A small helical protein binding to this site had to solve a mixed chemical problem. Aromatic and sulfur-containing side chains, which favor nonpolar neighbors, lay beside acidic and basic ones, which are costly to shield from water without a polar partner. The target was a Myb/SANT-like domain-containing protein from the grasses (Poaceae), and the binder was a 94-residue minibinder. All structures and effects on binding described here were computed, so they are plausible estimates rather than measurements.

Target sequence: MEKDRQERSGKKGLSPKKGSSPRKGRKNRANWTNGQTSFLVSMMKDYADAAKYRGQNGWTKEGWNNMVTCLNAKYDGANFTVQQLKDREQRLKKDHSSVKAVVSKSGFGWNPEKGVPTAPDEKWEELPPTLQKWRYKSFPYYDDLYEIYEAP

Starting binder sequence: MTDAELAALQERILDTLEAIERRINALPDSAIPELQTLIAEVEEIKATVQRLQAGTKPDSEPAQIALVYLDMLEHKAQRLIREAQAKVARGRAQ

Predicted starting complex, target first:
């Protein structure tokens, strides 16, 4: 019989066979769980108003160092690097801008419970293909990232 | 304090943070007094770790990790208080 779910046996799958992630030549998206991404976003919110950790041009060196320290402490064996956090944050910012482009269009709304844009089918058909992916894909971080990236 | 004792303290801090976050997410409105109490508890633990670090090994990696994590917990609690205060202000304005 097929094993339809991978073993979530604590953190053993993250530690014994390799470091915290595949080799850096691969993109980081395969190495992040939803929980790890959620924790990163939560820490970004926690530090968003702290001048020591966030300046006008993004997170400071100290901010990144503290976030990686906390992430690796919470997720034993994850062994993330600062660069991996930066890469993940860049992807989150890109996806946030993409979702924002959708929900800002006339006829589109936002369902915060499902984390998806809402619109009639014909409005979706009018979008470029690169934006239509959000029709069936959620982005649960949109509201949090809106507070981080779009707040005054 | 030994490295093993600091690692055990760090683990208890992580468990406490997760419990705090679960409790906050379950509340319909903010529990500002509870968050203020948690800030005071975090500050006390931070002072204890600093005293133990000064008396044993000033640059111990587990102690430094614990202090960084405690700093994050303080910022989290302060943010949640600000969010709770904003929610109450909206409720009062309705």
């Amino acid at each position: 019989m097929e094993k339809d779910r991978q073993e979530r046996s604590g953190k053993k799958g993250l530690s014994p066979k390799k470091g915290s992630s595949p080799r850096k030549g691969r993109k980081n998206r395969a190495n992040w769980t939803n929980g790890q991404t959620s924790f990163l976003v939560s820490m970004m919110k926690d530090y968003a108003d702290a001048a020591k950790y966030r300046g006008q041009n993004g997170w400071t060196k100290e901010g990144w160092n503290n976030m990686v320290t906390c992430l690796n402490a919470k997720y034993d064996g994850a062994n993330f690097t600062v660069q991996q956090l930066k890469d993940r944050e860049q992807r989150l910012k890109k996806d946030h801008s993409s979702v924002k482009a959708v929900v800002s269009k006339s006829g589109f709304g936002w369902n915060p419970e499902k984390g998806v844009p809402t619109a009639p089918d014909e409005k979706w058909e009018e979008l470029p293909p690169t934006l239509q992916k959000w029709r069936y894909k959620s982005f649960p971080y949109y509201d949090d990232l809106y507070e981080i990236y779009e707040a005054p | 304090m030994t490295d093993a004792e600091l690692a055990a303290l760090q683990e208890r801090i992580l468990d406490t943070l997760e419990a705090i976050e679960r409790r906050i997410n379950a509340l319909p409105d903010s529990a500002i007094p509870e968050l203020q109490t948690l800030i005071a508890e975090v500050e006390e633990i931070k002072a204890t770790v600093q005293r133990l670090q000064a008396g044993t090994k000033p640059d111990s990696e587990p102690a430094q990790i614990a202090l960084v994590y405690l700093d994050m917990l303080e910022h989290k609690a302060q943010r949640l208080i600000r969010e709770a205060q904003a929610k109450v202000a909206r409720g009062r304005a309705q």

In the starting model, the binder met the target through helix 3. Binder I65, V68 and Y69 covered the target stretch containing N66, T69, C70 and A73, while binder M72 lay against target F39, M43, Y47 and C70. Further along the helix, binder D71, H75, K76, R79 and R82 faced a more polar surface that included target D46, D49 and Y53. Each variant was made from the best design so far and compared with it.

## Variant 1

Once Y to D at position 69 was introduced, the binder was predicted to bind far more weakly. Binder Y69 had rested against target C70 and A73, whereas the variant could not be placed reliably on the target. Aspartate probably both removed a broad packing surface and brought a charge to a nonpolar patch. The starting design was retained.

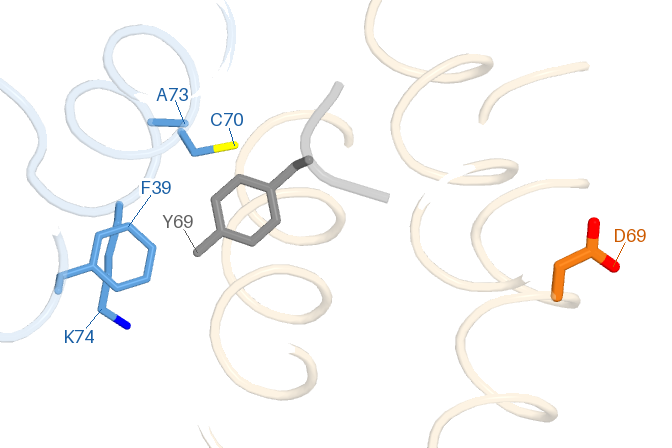
Y to D at position 69, overlaid on the earlier design's pose near target F39, C70, A73 and K74, with the old side chain gray, the new one orange and target residues blue. Here and below, any dashes link polar atoms that lie close in one sampled model; only those that persist from model to model count as bonds in the text.

## Variant 2

With Y to H at position 69 and K to E at position 76 introduced, the predicted affinity fell sharply. No dependable binding mode emerged. Histidine offered target C70 and A73 a smaller, more polar ring. Binder K76 had made a hydrogen bond to target S42 and a salt bridge with target D46, which glutamate would tend to repel. Either mutation could have been responsible, and neither was kept.

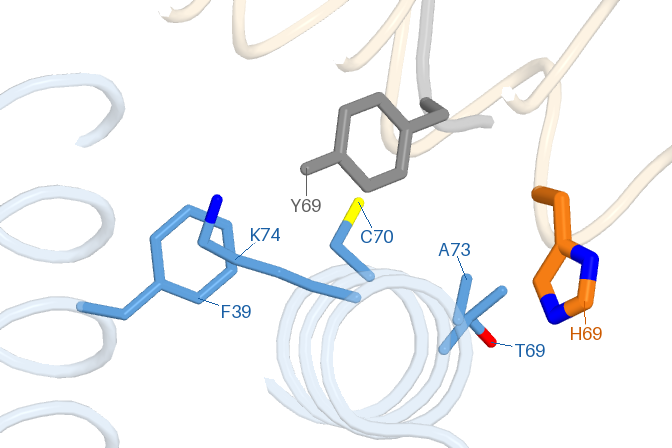
Y to H at position 69, overlaid on the earlier design's pose near target F39, T69, C70, A73 and K74.

## Variant 3

The variant with R to K at position 82 showed essentially no change in computed affinity. Binder R82 had formed a salt bridge with target D49, while the shorter lysine held no persistent contact. This ion pair at the edge of the interface apparently contributed little, as is common where water competes for both charges. R82 was retained.

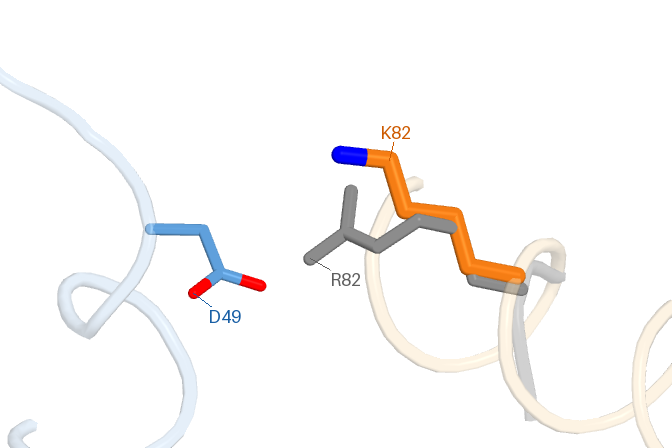
R to K at position 82, shown with target D49.

## Variant 4

The predicted outcome for T to S at position 2 together with Q to R at position 64 was a gain in binding. Position 2, in a binder loop, had no lasting contact with the target before or after. On helix 3, Q64 had also had none, and R64 only grazed target T69. So slight a contact did not explain the gain, which could not be assigned to either mutation. Both were carried forward in the new best design so far.

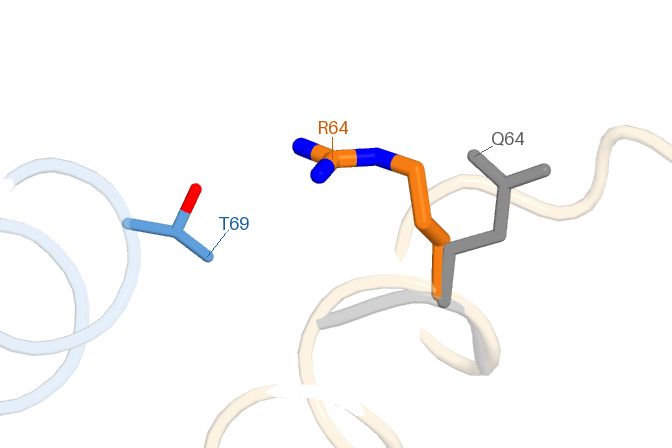
Q to R at position 64, shown with target T69.

## Variant 5

The form with D to Y at position 71 was predicted to grip the target much less tightly. Binder D71 had lain against target Y53 and hydrogen-bonded to it, and with tyrosine the position of the binder became uncertain. Although aromatic rings often pair well, this position may have lacked room for one, and tyrosine would place its polar group much farther from the backbone. The mutation was discarded.

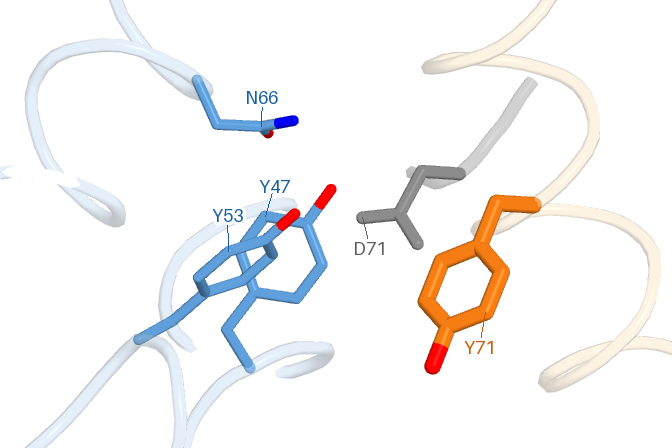
D to Y at position 71, shown with target Y47, Y53 and N66.

## Variant 6

For the binder carrying D to F at position 71, the modelled association was strongly disfavored. Again, no well-defined complex was obtained. Phenylalanine had nearly the bulk of tyrosine and could not replace the hydrogen bond to target Y53. The two variants together suggested that a ring was a poor substitute for the small carboxylate, with or without a hydroxyl. D71 stayed.

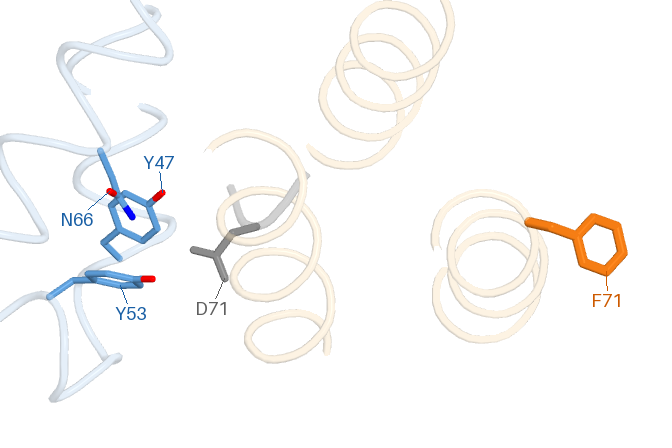
D to F at position 71, overlaid on the earlier design's pose near target Y47, Y53 and N66.

## Variant 7

Once K to E at position 57 and D to N at position 71 were introduced, the binder became a weaker binder in the prediction. Loop position 57 did not engage the target in either form. Binder N71 kept a hydrogen bond to target Y53 and added one to target Y47, so the extra bond did not ensure a gain. The cost may have come from losing the charge at 71 or from reversing the charge at 57. Neither mutation was kept.

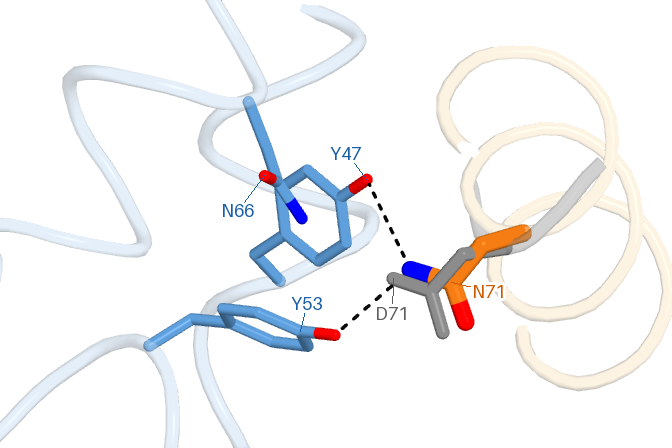
D to N at position 71, shown with target Y47, Y53 and N66.

## Variant 8

With R to N at position 64 introduced, the predicted affinity held steady. The glancing contact of binder R64 with target T69 disappeared, and asparagine made no regular contact in its place. The advantage of variant 4 therefore did not seem to require arginine or its positive charge. The best design so far kept R64.

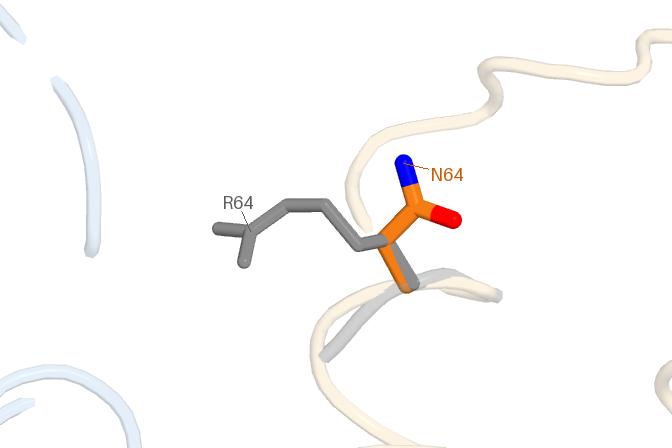
R to N at position 64, with the old binder overlaid on the new pose and no target residue close enough to be drawn.

## Variant 9

The variant with H to R at position 75 gave about the same computed affinity. Binder H75 had touched target D46, Y47 and Y53. Arginine still lay against the tyrosines but made no salt bridge with D46, and the hydrogen bond from binder D71 to target Y53 was lost. That bond was evidently dispensable here, so its loss alone was unlikely to explain the results at position 71. H75 was retained.

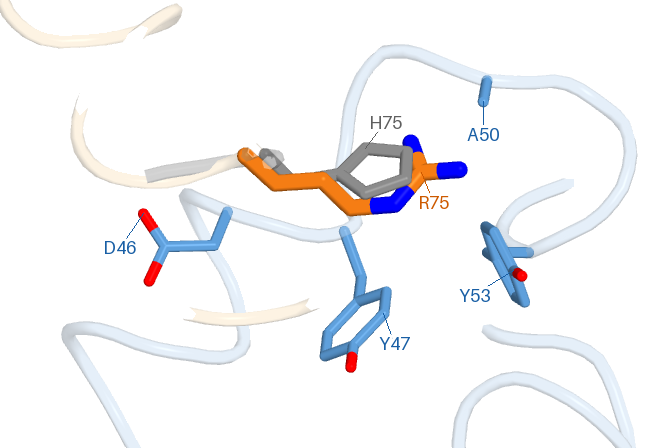
H to R at position 75, shown with target D46, Y47, A50 and Y53.

## Variant 10

For D to K at position 71, the predicted outcome was a large loss of binding. The contact of binder D71 with target Y53 gave way to a complex with no reliable geometry. Lysine both lengthened the side chain and reversed its charge. Along with the aromatic substitutions, this pointed to a preference for a short, possibly acidic residue, and D71 was kept.

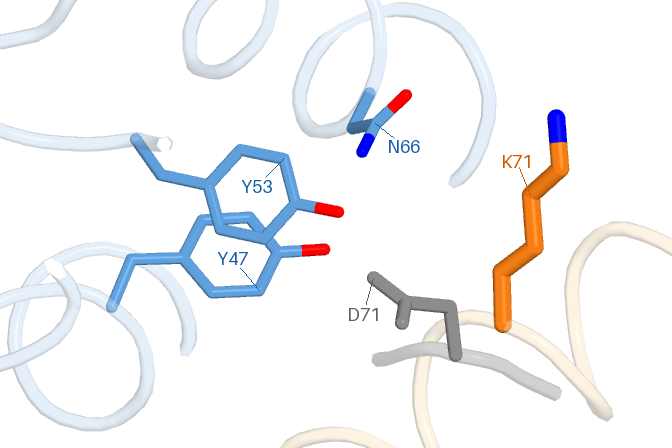
D to K at position 71, shown with target Y47, Y53 and N66.

## Variant 11

The form with Y to R at position 69 was expected to hold the target less tightly. In the best design so far, binder Y69 reached target F39 as well as C70 and A73, whereas arginine only brushed the latter pair. Other contacts were also lost: binder M72 with target F39, binder K76 with target S42, and binder E21 with target K74. New contacts from binder D71 to target Y47 and binder M72 to target M67 did not compensate. A flexible, charged chain probably covered this patch less well than a ring, and Y69 stayed.

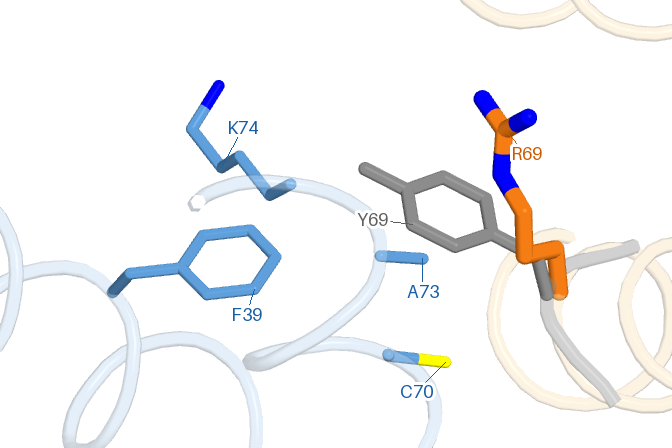
Y to R at position 69, shown with target F39, C70, A73 and K74.

## Variant 12

For the binder carrying Y to N at position 69 and K to D at position 76, the predicted association was heavily disfavored. The binder could not be positioned with any certainty. As in variant 2, a smaller polar residue replaced the ring over target F39, C70 and A73, while an acid replaced the lysine paired with target D46. The two effects could not be separated, and both mutations were dropped.

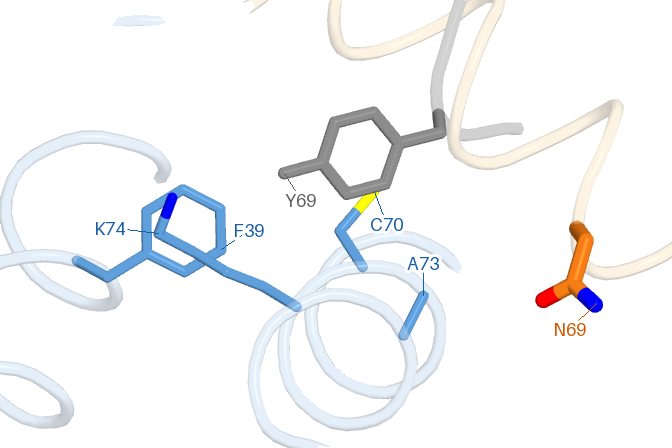
Y to N at position 69, overlaid on the earlier design's pose near target F39, C70, A73 and K74.

## Variant 13

Once H to V at position 75 was introduced, the binder was predicted to be neither tighter nor weaker. Valine stayed against target D46 but no longer reached Y47 or Y53, and binder R79 gained contact with target D49. Since both arginine and valine were tolerated, position 75 appeared not to need the histidine ring. The mutation was not adopted.

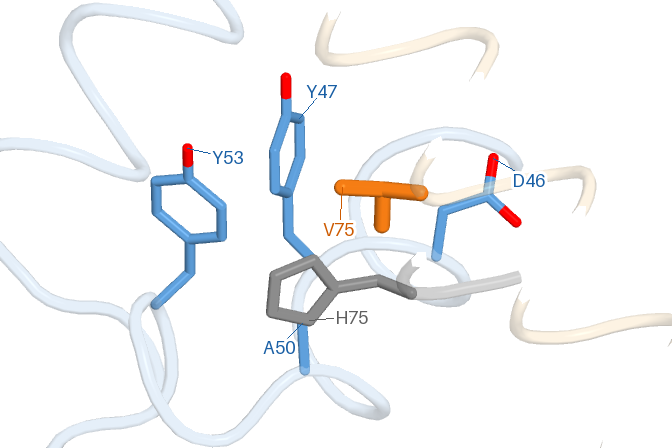
H to V at position 75, shown with target D46, Y47, A50 and Y53.

## Variant 14

With V to L at position 42 introduced, the predicted affinity rose. This binder position, on helix 2, had no sustained contact with the target in either form, but contacts changed elsewhere. On binder helix 1, L14 settled against target F39 and K74, and E11 replaced E21 as the salt-bridge partner of K74. Binder M72 lost contact with target Y47. The larger leucine may have adjusted packing among the binder's helices and so presented helix 1 more favorably. This variant became the best design so far.

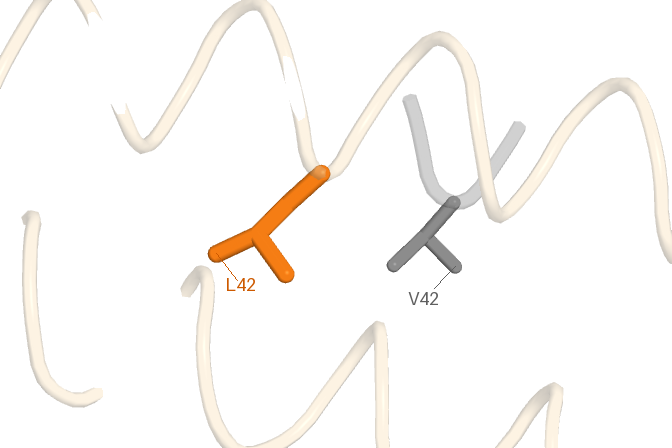
V to L at position 42, with the old binder overlaid on the new pose and no target residue close enough to be drawn.

## Variant 15

The variant with Y to F at position 69 and K to F at position 76 showed no appreciable change in predicted affinity. Binder F69 covered target C70 and A73 as tyrosine had, suggesting that the ring mattered more than the hydroxyl. Binder F76 stayed against target D46 but gave up the salt bridge to it and the hydrogen bond to target S42. Offsetting effects could not be excluded, and neither mutation was carried forward.

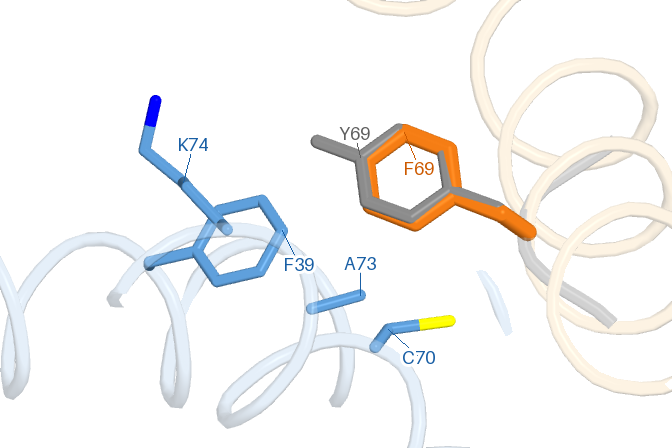
Y to F at position 69, shown with target F39, C70, A73 and K74.

## Variant 16

The computed outcome for K to S at position 76 was roughly unchanged binding. Serine replaced the lysine's contacts with target S42 and D46 by a hydrogen bond to D46. A positive charge thus seemed unnecessary here. This made the loss of the lysine an unlikely sole cause of the results for variants 2 and 12, although an acid at 76 might still have been harmful. K76 was retained.

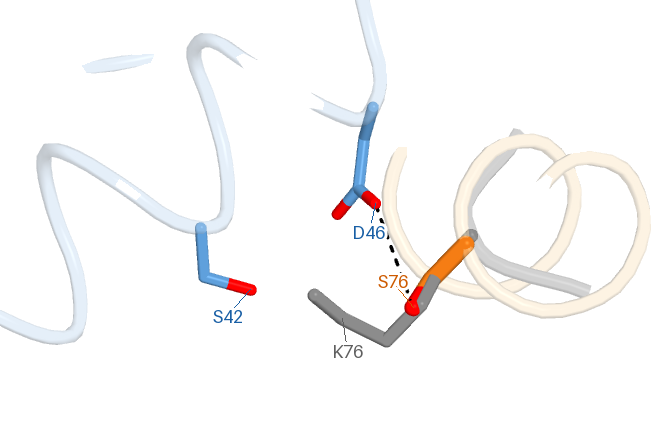
K to S at position 76, shown with target S42 and D46.

## Variant 17

The form with L to E at position 14 and H to D at position 75 was predicted to bind far less tightly. No trustworthy arrangement of the complex was found. Glutamate put a charge where binder L14 had met target F39 and K74, and aspartate put an acid where binder H75 had met target D46, Y47 and Y53. Lost nonpolar packing, repulsion from D46, or both could have accounted for the result. Both mutations were discarded.

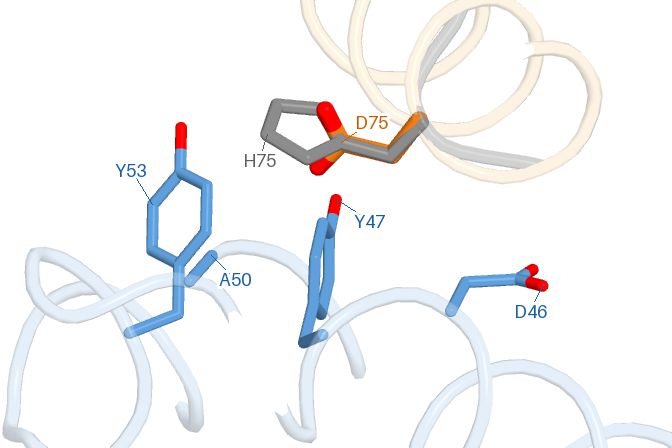
H to D at position 75, overlaid on the earlier design's pose near target D46, Y47, A50 and Y53.

## Variant 18

For the binder carrying L to I at position 14 and E to M at position 21, the modelled association was on par with the best design so far. Binder I14 kept contact with target F39 but not K74. Binder E21, by then paired with target K45, lost that salt bridge on becoming methionine. Meanwhile, binder E83 formed a salt bridge with K45, and binder R79 hydrogen-bonded to target S42. These polar contacts may have been interchangeable while position 14 remained nonpolar. Neither mutation was kept.

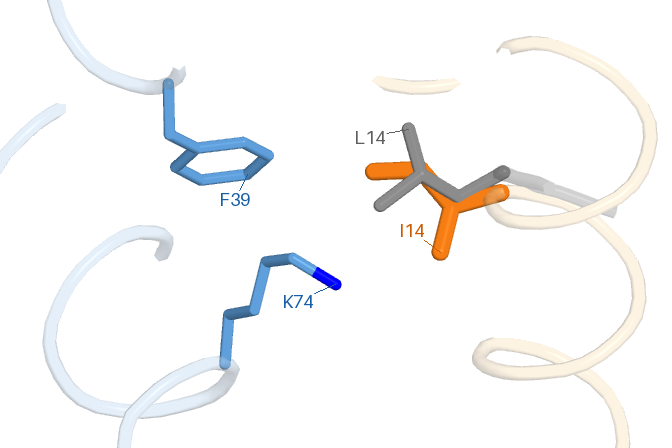
L to I at position 14, shown with target F39 and K74.

## Final design and preferences of the site

The best design overall was variant 14, which carried T to S at position 2, V to L at position 42 and Q to R at position 64. It was predicted to bind far better than the starting design, with a confidently modelled interface, although none of these mutations lay at the center of that interface.

Final binder sequence: MSDAELAALQERILDTLEAIERRINALPDSAIPELQTLIAELEEIKATVQRLQAGTKPDSEPARIALVYLDMLEHKAQRLIREAQAKVARGRAQ

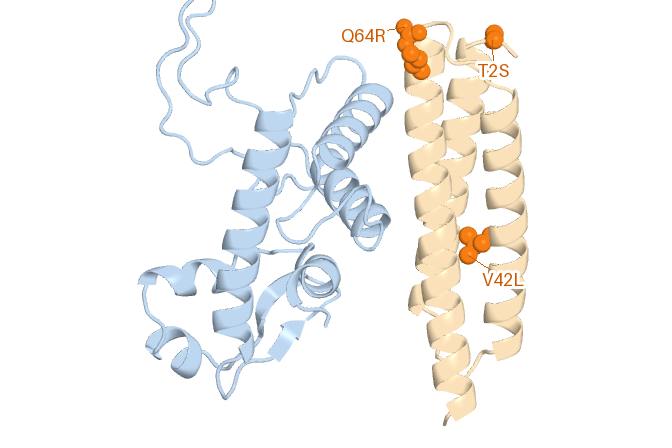
The final complex, with the target pale blue, the binder pale orange and the side chains that differ from the start shown as orange spheres.

The predictions favored an aromatic ring, tyrosine or phenylalanine, at binder position 69 over target C70 and A73. At binder position 71, beside target Y53, they favored aspartate over every replacement tried. Binder I65, V68 and M72 supplied further nonpolar packing against target F39, M43, N66, T69 and C70, although their importance was not tested by mutation. Leucine at binder position 42 was favored, apparently indirectly, and was accompanied by contact between binder L14 and target F39, a contact that isoleucine could also make.

The polar margin was more permissive. Binder positions 64, 75, 76 and 82 each accepted other residues, and the salt bridges that were removed singly mattered little. The predictions argued against charged residues at position 69 and against aromatic residues or lysine at position 71. With less certainty, because these were tested only in pairs, they also argued against histidine or asparagine at 69, an acid at 14, and acids at 75 or 76 next to target D46.